# Shaping an antibody Fv against a Coxiella GntR family regulator

The surface this antibody covers runs from a helical patch of mixed hydrophobic and charged side chains, across a loop bearing two glutamates, to a strand with an exposed arginine. It belongs to a GntR family transcriptional regulator from Coxiella, possibly a single domain of that protein.

Target: MMRWDDKKPIYQQLRDKIVEAIIDGSYVEGEMIPSIRKISTEYQINPLTVSKAYQSLLDDNVIEKRRGLGMLVKAGARQRLLTQEKQYFLKKQWPQIKNKLERLGIDLKELLK

Starting design: VH: EVQLLESGPELVRLGASVKVSCKASGYTFGLLNVYWVKQSHGKSLEWIGYITIDSGYASYNQKFKGKATLTVDKSSSTAFMHLNSLTSEDSAVYYCARTAVLPGESVPMAYWGQGTSVTVSS VL: DIVMTQAAPSVPVTPGESVSISCRSSKSLSKELAPTELYWFLQRPGQSPQLLIYRVSNRASGVPDRFSGSGSGTAFTLRISKVEAEDVGVYYCMQRQHAPPTFGGGTKLDVK

Structure prediction before any mutation:
């Protein structure tokens, strides 16, 4: 089921879902991802919105366009994305989670059971 | 049309190294990956990793990091897998496989080599 | 790693009969904005694996209509109608939805 968060632009959410698929391994480095038209048609998303999401991935060197083939996941993209996601989690998200655990009196060891 | 020819059978000693080749014939240009798969006697297939032909970037199943090294020689369209520090558990048939390109999609592991038998002897 | 389970290691069959081969994954293979990456291969005696079905239900080039795939989530089926002698071999499912790709243990089709 495709659900959109009203607080974020749809193109950003689409980009994030494609990044998640690359990190998970559903889209593999050196292989094709669906065309803008296929995504737009299959998921009922404005083609300009899909194009904007794909352009952001192109600009960030996550995907590349190859003449005669379409859009491919760029070599090394998965590992770069994993590194970025880990750094963001550890630097931005984990301190806030840790602070909340302390406020609520939750022992992390008990959660790991 | 697309054919993958792997190097011949190898009989090697414990602790030695072996290098398996996979040469593509027919049309195989582009960004298509070469995948490597292990099949031990009496066991299923295990995915080893892949290498991108144009960049030489390799990605590995964690289980095979340190055991297998993937390389490519672009000029001969040949991919290689190097196995080091061989033990009896490395005795297996090793396959290479490649992606097929269809209109609007790529289909991984559509073409397979004939397999290279590696036998590790004491 | 995702475990792919083929509960039947062997299935006896008489030529002309239909058979189904099951494959289950330890985790759902559904993903938004990506097709389900579930594949079927046949390995005939003495041969390398051959791709039969990609992305659940699509026949690879040259694969006869009698082969069909179905399923979703964690449960998948390969159906072979009117089995022929050349269909003998071991059938493997594989997932590529979550790295690393993993294969089922195989189901041998024993043609009587």
């Amino acid at each position: 089921m495709m659900r959109w968060d009203d607080k974020k632009p749809i193109y950003q959410q689409l980009r994030d879902k494609i990044v998640e698929a690359i990190i998970d391994g559903s889209y593999v480095e050196g292989e094709m991802i669906p065309s803008i038209r296929k995504i737009s048609t299959e998921y009922q998303i404005n083609p300009l919105t899909v194009s904007k999401a794909y352009q952001s991935l192109l600009d960030d060197n996550v995907i590349e366009k190859r003449r005669g083939l379409g859009m491919l996941v760029k070599a090394g993209a998965r590992q770069r994305l994993l590194t970025q996601e880990k750094q963001y989690f550890l630097k931005k998200q984990w301190p806030q989670i840790k602070n909340k655990l302390e406020r609520l009196g939750i022992d992390l060891k008990e959660l790991l059971k | 049309e697309v054919q993958l020819l792997e190097s011949g059978p190898e009989l090697v000693r414990l602790g030695a190294s072996v290098k398996v080749s996979c040469k593509a014939s027919g049309y195989t240009f582009g960004l298509l990956n070469v995948y490597w798969v292990k099949q031990s006697h009496g066991k299923s297939l295990e995915w080893i990793g892949y290498i991108t032909i144009d960049s030489g970037y390799a990605s590995y199943n964690q289980k095979f990091k340190g055991k297998a090294t993937l390389t490519v020689d672009k000029s001969s369209s040949t991919a290689f897998m190097h196995l080091n520090s061989l033990t009896s558990e490395d005795s297996a048939v090793y396959y290479c496989a490649r992606t097929a390109v269809l209109p609007g999609e790529s289909v991984p592991m559509a073409y397979w080599g004939q397999g290279t038998s590696v036998t590790v002897s004491s | 790693d995702i475990v792919m389970t083929q509960a039947a290691p062997s299935v006896p069959v008489t030529p002309g009969e239909s058979v189904s081969i099951s494959c289950r994954s330890s985790k759902s293979l559904s993903k938004e904005l990506a097709p389900t990456e579930l594949y079927w291969f046949l390995q005939r005696p003495g041969q390398s694996p051959q791709l039969l079905i990609y992305r659940v239900s699509n026949r690879a080039s040259g694969v006869p209509d009698r082969f069909s795939g179905s399923g979703s989530g964690t449960a998948f089926t390969l159906r072979i109608s009117k089995v022929e002698a050349e269909d003998v071999g071991v059938y493997y499912c594989m997932q590529r939805q979550h790295a690393p790709p993993t294969f089922g243990g195989g189901t041998k089709l024993d043609v009587k």

Nothing here is measured: the structures are computed, and every effect on binding comes from a calculated interface score. Binder residues are marked VH or VL, and unmarked residues are the target's. Numbering is sequential along each chain, not an antibody scheme. Each mutant is built on the running best and compared with it.

## 1. What does VH Y35F + VH Y57D + VH P108F + VL R96Y do?

Prediction: The mutant is inferior by the score. Target E31 loses its hydrogen bond from VH Y35 and its salt bridge with VL R96, while VH D57 gives up the tyrosine's packing on E29, A75 and G76. VH F108 adds packing on V28 and E31, apparently too little compensation.

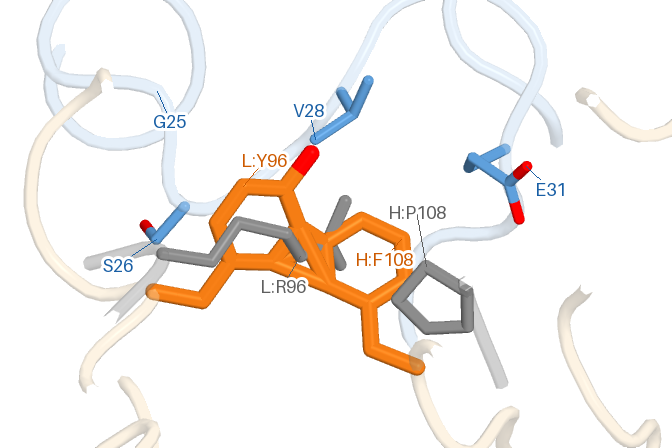
VL R96Y and VH P108F near target V28 and E31, with old side chains gray, new ones orange and target residues blue. In every panel, a dashed line is a polar contact in that particular model; the text goes by what most predictions agree on, which may be fewer bonds.

## 2. How does VH T52S + VH S106D fare?

Prediction: The score is about level, so the running best stands. VH position 52 goes from marginal contact to nothing steady. VH D106 keeps the serine's hydrogen bond to the M32 backbone, and its negative charge near E31 seems tolerated.

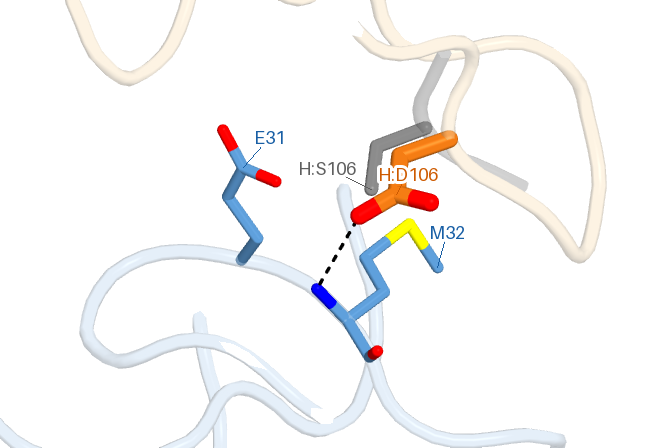
VH S106D beside target E31 and M32.

## 3. What follows from VH L32Y + VH Y57F?

Prediction: Predicted affinity is essentially unchanged, and neither substitution is kept. VH position 32 has no steady contact either way. VH F57 packs on E29, A75 and G76 as the tyrosine does, suggesting that the ring matters more than the hydroxyl.

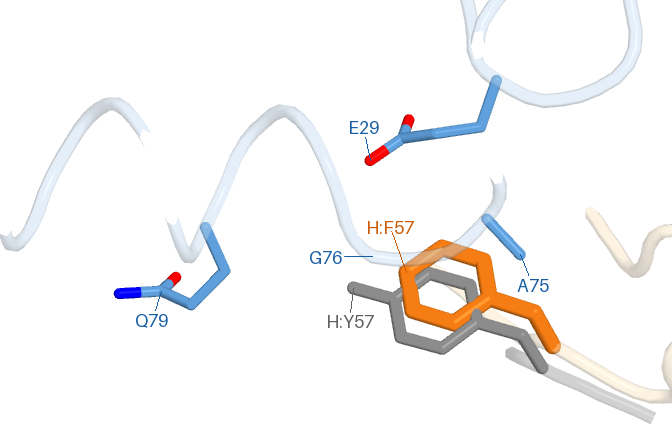
VH Y57F with target E29, A75 and G76.

## 4. What is the effect of VL A34V + VL A99R?

Prediction: The pair is predicted to strengthen binding and becomes the running best. VL V34 offers a larger hydrophobic group to Y27. VL R99 retains the backbone hydrogen bond to D24 and adds packing on R78. Arginines can stack despite their like charges, which may help here, but neither substitution can be credited alone.

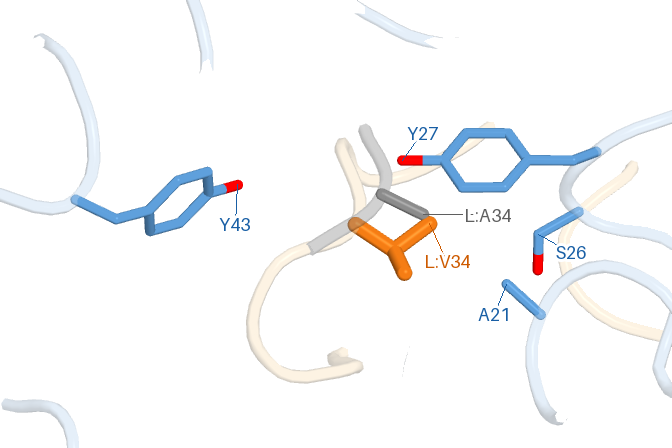
VL A34V near target A21 and Y27.

## 5. Does VH Y35M + VL L33I change anything?

Prediction: The score hardly moves, and the running best is retained. VL I33 preserves the leucine's packing on M2, L14, K17 and Y43, its backbone hydrogen bond shifting from Y27 to Y43. VH M35 loses the hydrogen bond to E31, as does VH T99, so these bonds appear dispensable here.

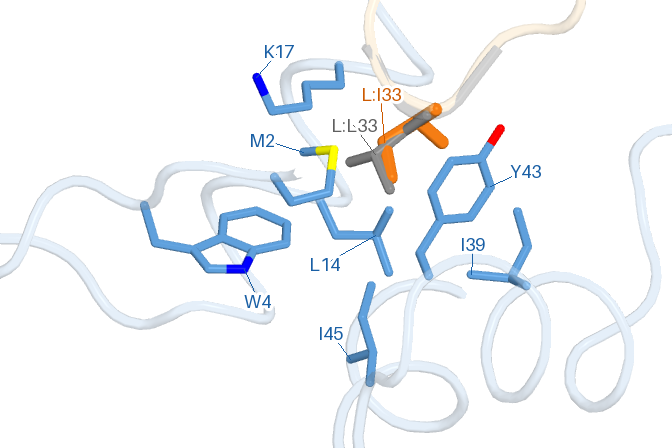
VL L33I among target M2, L14, K17 and Y43.

## 6. What about VH L32K + VH Y35R + VH D54Y + VL E32A?

Prediction: Predicted affinity is much lower. VH R35 gains a salt bridge with E31, but two others disappear: VH D54 with R66, and VL E32 with K17. VH K32 finds no steady partner. Removing the acids that face these basic target residues is a plausible cause.

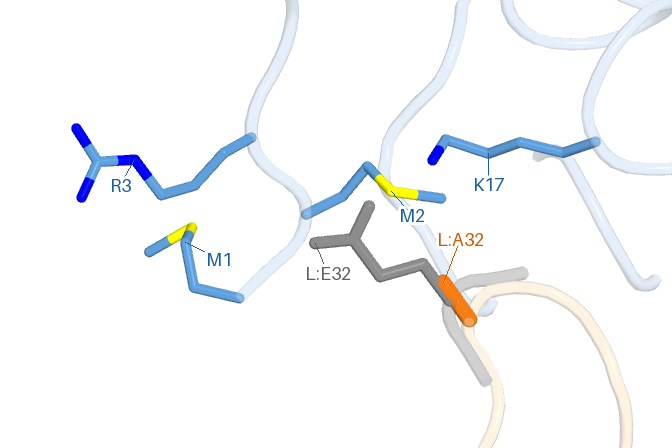
VL E32A beside target M2 and K17.

## 7. Where does VH T99I + VL K31T + VL R96L + VL Q97D lead?

Prediction: The mutant is far inferior by the score, and its placement on the target is too uncertain to describe. The replaced side chains supply salt bridges to D24 (VL K31) and E31 (VL R96), and hydrogen bonds to E31 (VH T99) and S26 (VL Q97). Stripping so many polar partners together may undermine recognition.

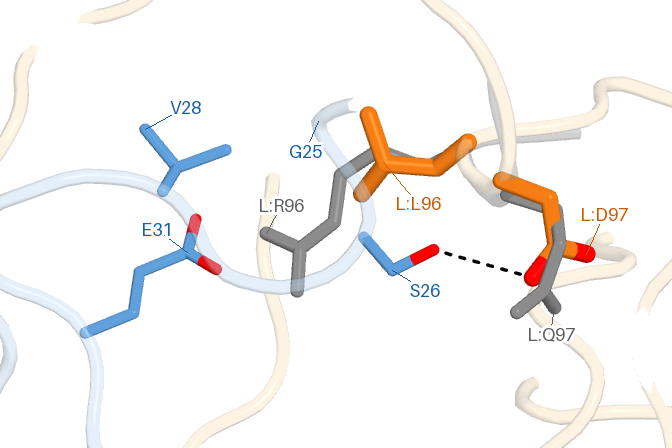
VL Q97D and VL R96L with target S26, V28 and E31.

## 8. How does VH Y57S + VL K31H + VL V34L + VL R99A compare?

Prediction: This set is predicted to weaken binding greatly. VH S57 still hydrogen-bonds to E29 but loses the ring's packing. VL H31 lacks the lysine's salt bridge with D24, and VL A99 no longer reaches R78. VL L34 still rests on Y27, making the other three likelier causes.

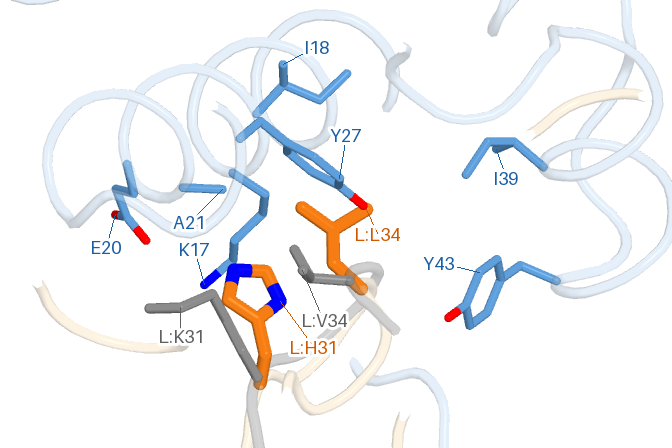
VL V34L and VL K31H near target K17, A21 and Y27.

## 9. What comes of VL E32F + VL R99E?

Prediction: Predicted affinity is lower. VL F32 extends packing to W4 and Y43 but forfeits the K17 salt bridge. VL E99 forms a salt bridge with R78 while losing the backbone hydrogen bond to D24. Matching the charge of R78 seems insufficient to offset these losses.

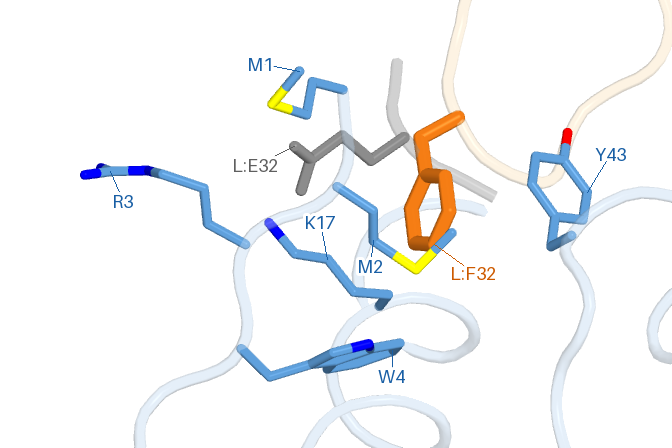
VL E32F with target M2, W4, K17 and Y43.

## 10. What happens with VH L102I + VH E105Q + VH S106L + VL L33N?

Prediction: Expected affinity falls sharply, and no dependable binding arrangement emerges. In the running best, VH E105 pairs with K38, VH S106 hydrogen-bonds to the M32 backbone, and VH L102 has no steady contact. VL L33 fills a largely hydrophobic patch that probably suits polar asparagine poorly, though the blame cannot be divided.

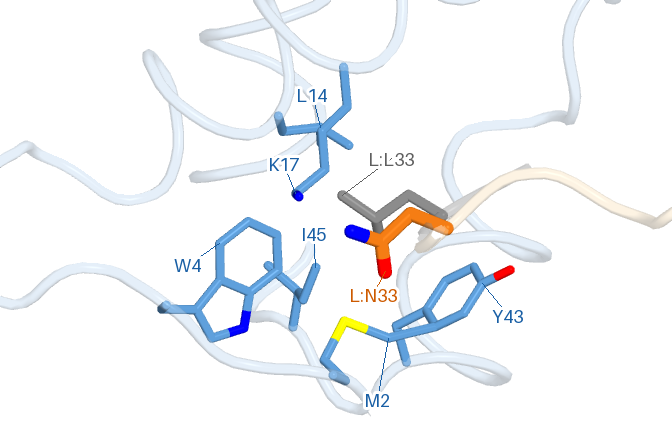
VL L33N among target M2, L14, K17 and Y43.

## 11. What does VH L31T + VH Y35Q + VH T52V + VL H98N bring?

Prediction: The mutant is superior by the score, and all four substitutions carry forward. VH V52 packs on E29, G30 and A75, where threonine makes only glancing contact, so swapping a hydroxyl for a methyl may help. VH Q35 keeps the hydrogen bond to E31. VH position 31 and VL position 98 have little or no contact before or after.

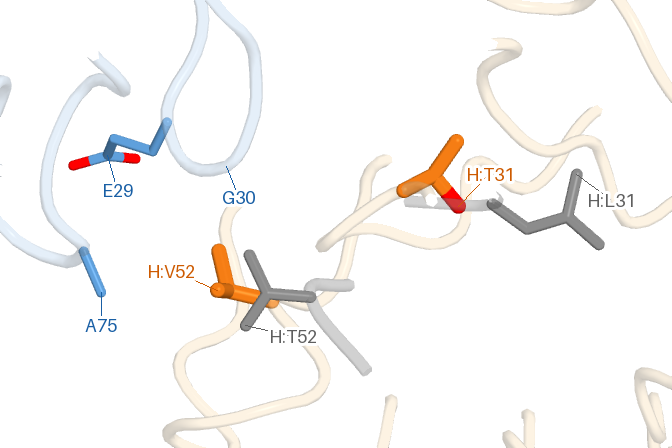
VH T52V and VH L31T, with target E29, G30 and A75.

## 12. What is the result of VH F29Y + VH G104R + VL Q97F + VL R99I?

Prediction: The combination is predicted to weaken binding. VH Y29 gains packing on L69, and VL I99 still touches R78, but VL F97 loses the side-chain hydrogen bond to S26. VH R104 barely meets the target, and neighbouring VH E105 loses its K38 salt bridge. The lost polar contacts may outweigh the gains.

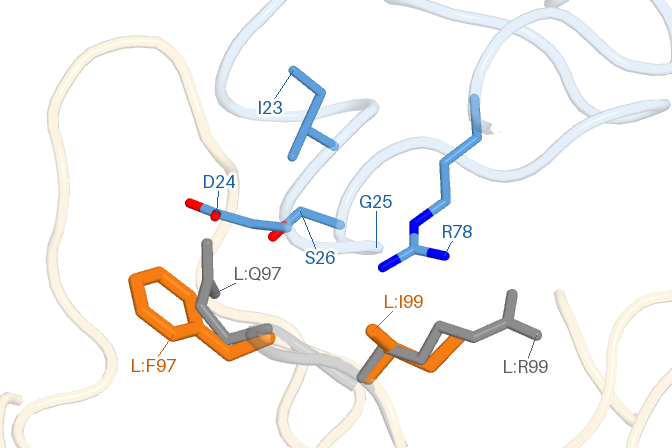
VL R99I and VL Q97F near target D24, S26 and R78.

## 13. How does VH Y57P + VL R96H turn out?

Prediction: Predicted affinity is lower. VH P57 packs only on A75, leaving E29 and G76. VL H96 trades the E31 salt bridge for a hydrogen bond to the G25 backbone. New hydrogen bonds to E31 from VH T99 and VH S106 apparently do not make up the difference.

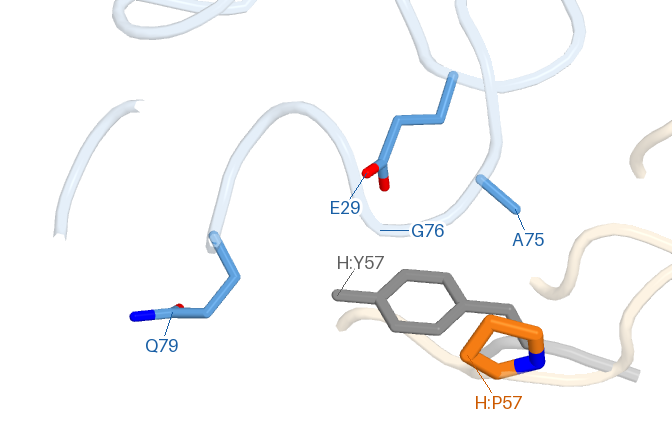
VH Y57P beside target E29, A75 and G76.

## 14. What does VH L32F + VH Y50F + VL R96N + VL N98G yield?

Prediction: By the score, it is far inferior. VH F50 keeps its packing but cannot hydrogen-bond to E29, and VL N96 loses the E31 salt bridge. The other two positions have at most faint contact. VH V52 also loses packing and VH E105 its salt bridge, so the damage may be distributed.

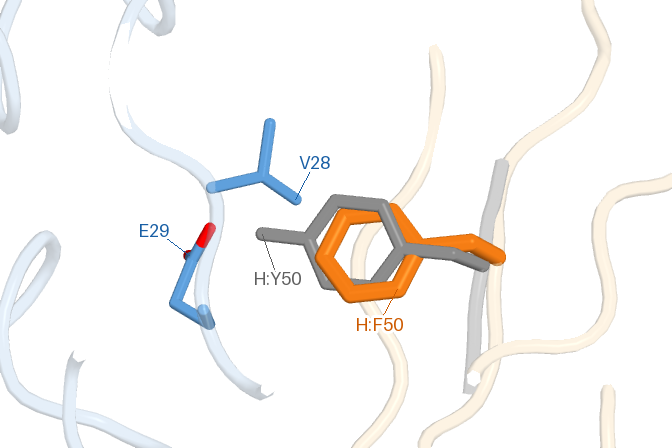
VH Y50F against target V28 and E29.

## 15. What is expected of VH D54S + VL R99Q?

Prediction: The pair is predicted to weaken binding. VH S54 reduces the R66 salt bridge to a hydrogen bond, a likely cost. VL Q99 keeps the arginine's contacts, sheds the like charge and adds a hydrogen bond to R78, so its contacts offer no explanation for the decline.

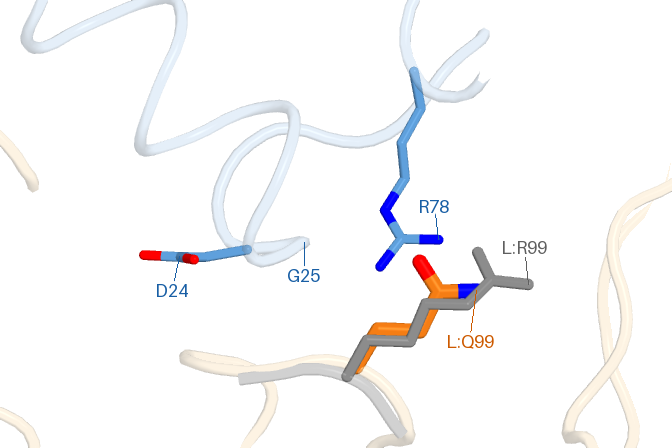
VL R99Q with target D24 and R78.

## 16. How does VH G104S + VL L33M + VL P35G + VL R99H perform?

Prediction: It is inferior by the score. VL M33 gains I45 but loses W4, L14 and the backbone hydrogen bond to Y27. VH S104 and VL G35 remain peripheral, and VL H99 keeps the D24 and R78 contacts. A poorer methionine fit, or a looser loop without proline, could be responsible.

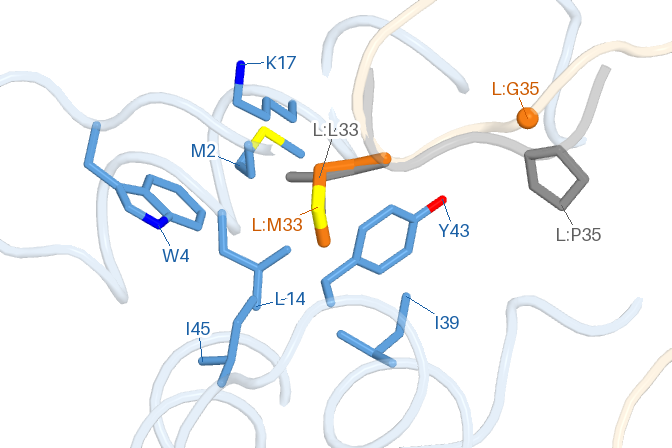
VL L33M and VL P35G near target W4, L14 and Y43.

## The resulting design

Mutant 11 is the best overall, far superior to the start by the score and with a confidently modelled interface. It carries VH L31T + VH Y35Q + VH T52V + VL A34V + VL H98N + VL A99R.

Final design: VH: EVQLLESGPELVRLGASVKVSCKASGYTFGTLNVQWVKQSHGKSLEWIGYIVIDSGYASYNQKFKGKATLTVDKSSSTAFMHLNSLTSEDSAVYYCARTAVLPGESVPMAYWGQGTSVTVSS VL: DIVMTQAAPSVPVTPGESVSISCRSSKSLSKELVPTELYWFLQRPGQSPQLLIYRVSNRASGVPDRFSGSGSGTAFTLRISKVEAEDVGVYYCMQRQNRPPTFGGGTKLDVK

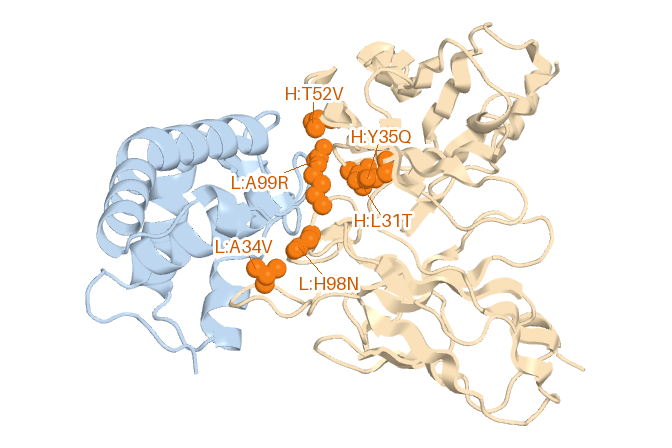
The whole final complex, with the target pale blue, the binder pale orange and side chains that differ from the start as orange spheres.

## What does this target want from a binder?

Substitutions always come in groups, so these preferences are inferences. The predictions favor opposite charges facing the target's charged residues: VL R96 for E31, VL K31 for D24, VL E32 for K17, VH D54 for R66 and VH E105 for K38. Every mutant replacing one of these scores worse. R78 is the exception, since the best design meets it with VL R99, whose backbone bonds to D24.

For packing, they favor leucine or isoleucine at VL 33 against M2, L14 and Y43, valine at VL 34 against Y27, and valine at VH 52 beside an aromatic ring at VH 57 against E29 and A75. Hydrogen bonds from VH Y50 to E29 and VL Q97 to S26 look worth keeping, while VH 35 accepts tyrosine, methionine or glutamine.

The predictions argue against trading salt bridges for bulk or neutral hydrogen bonds, removing the VH 57 ring, and placing a polar side chain at VL 33.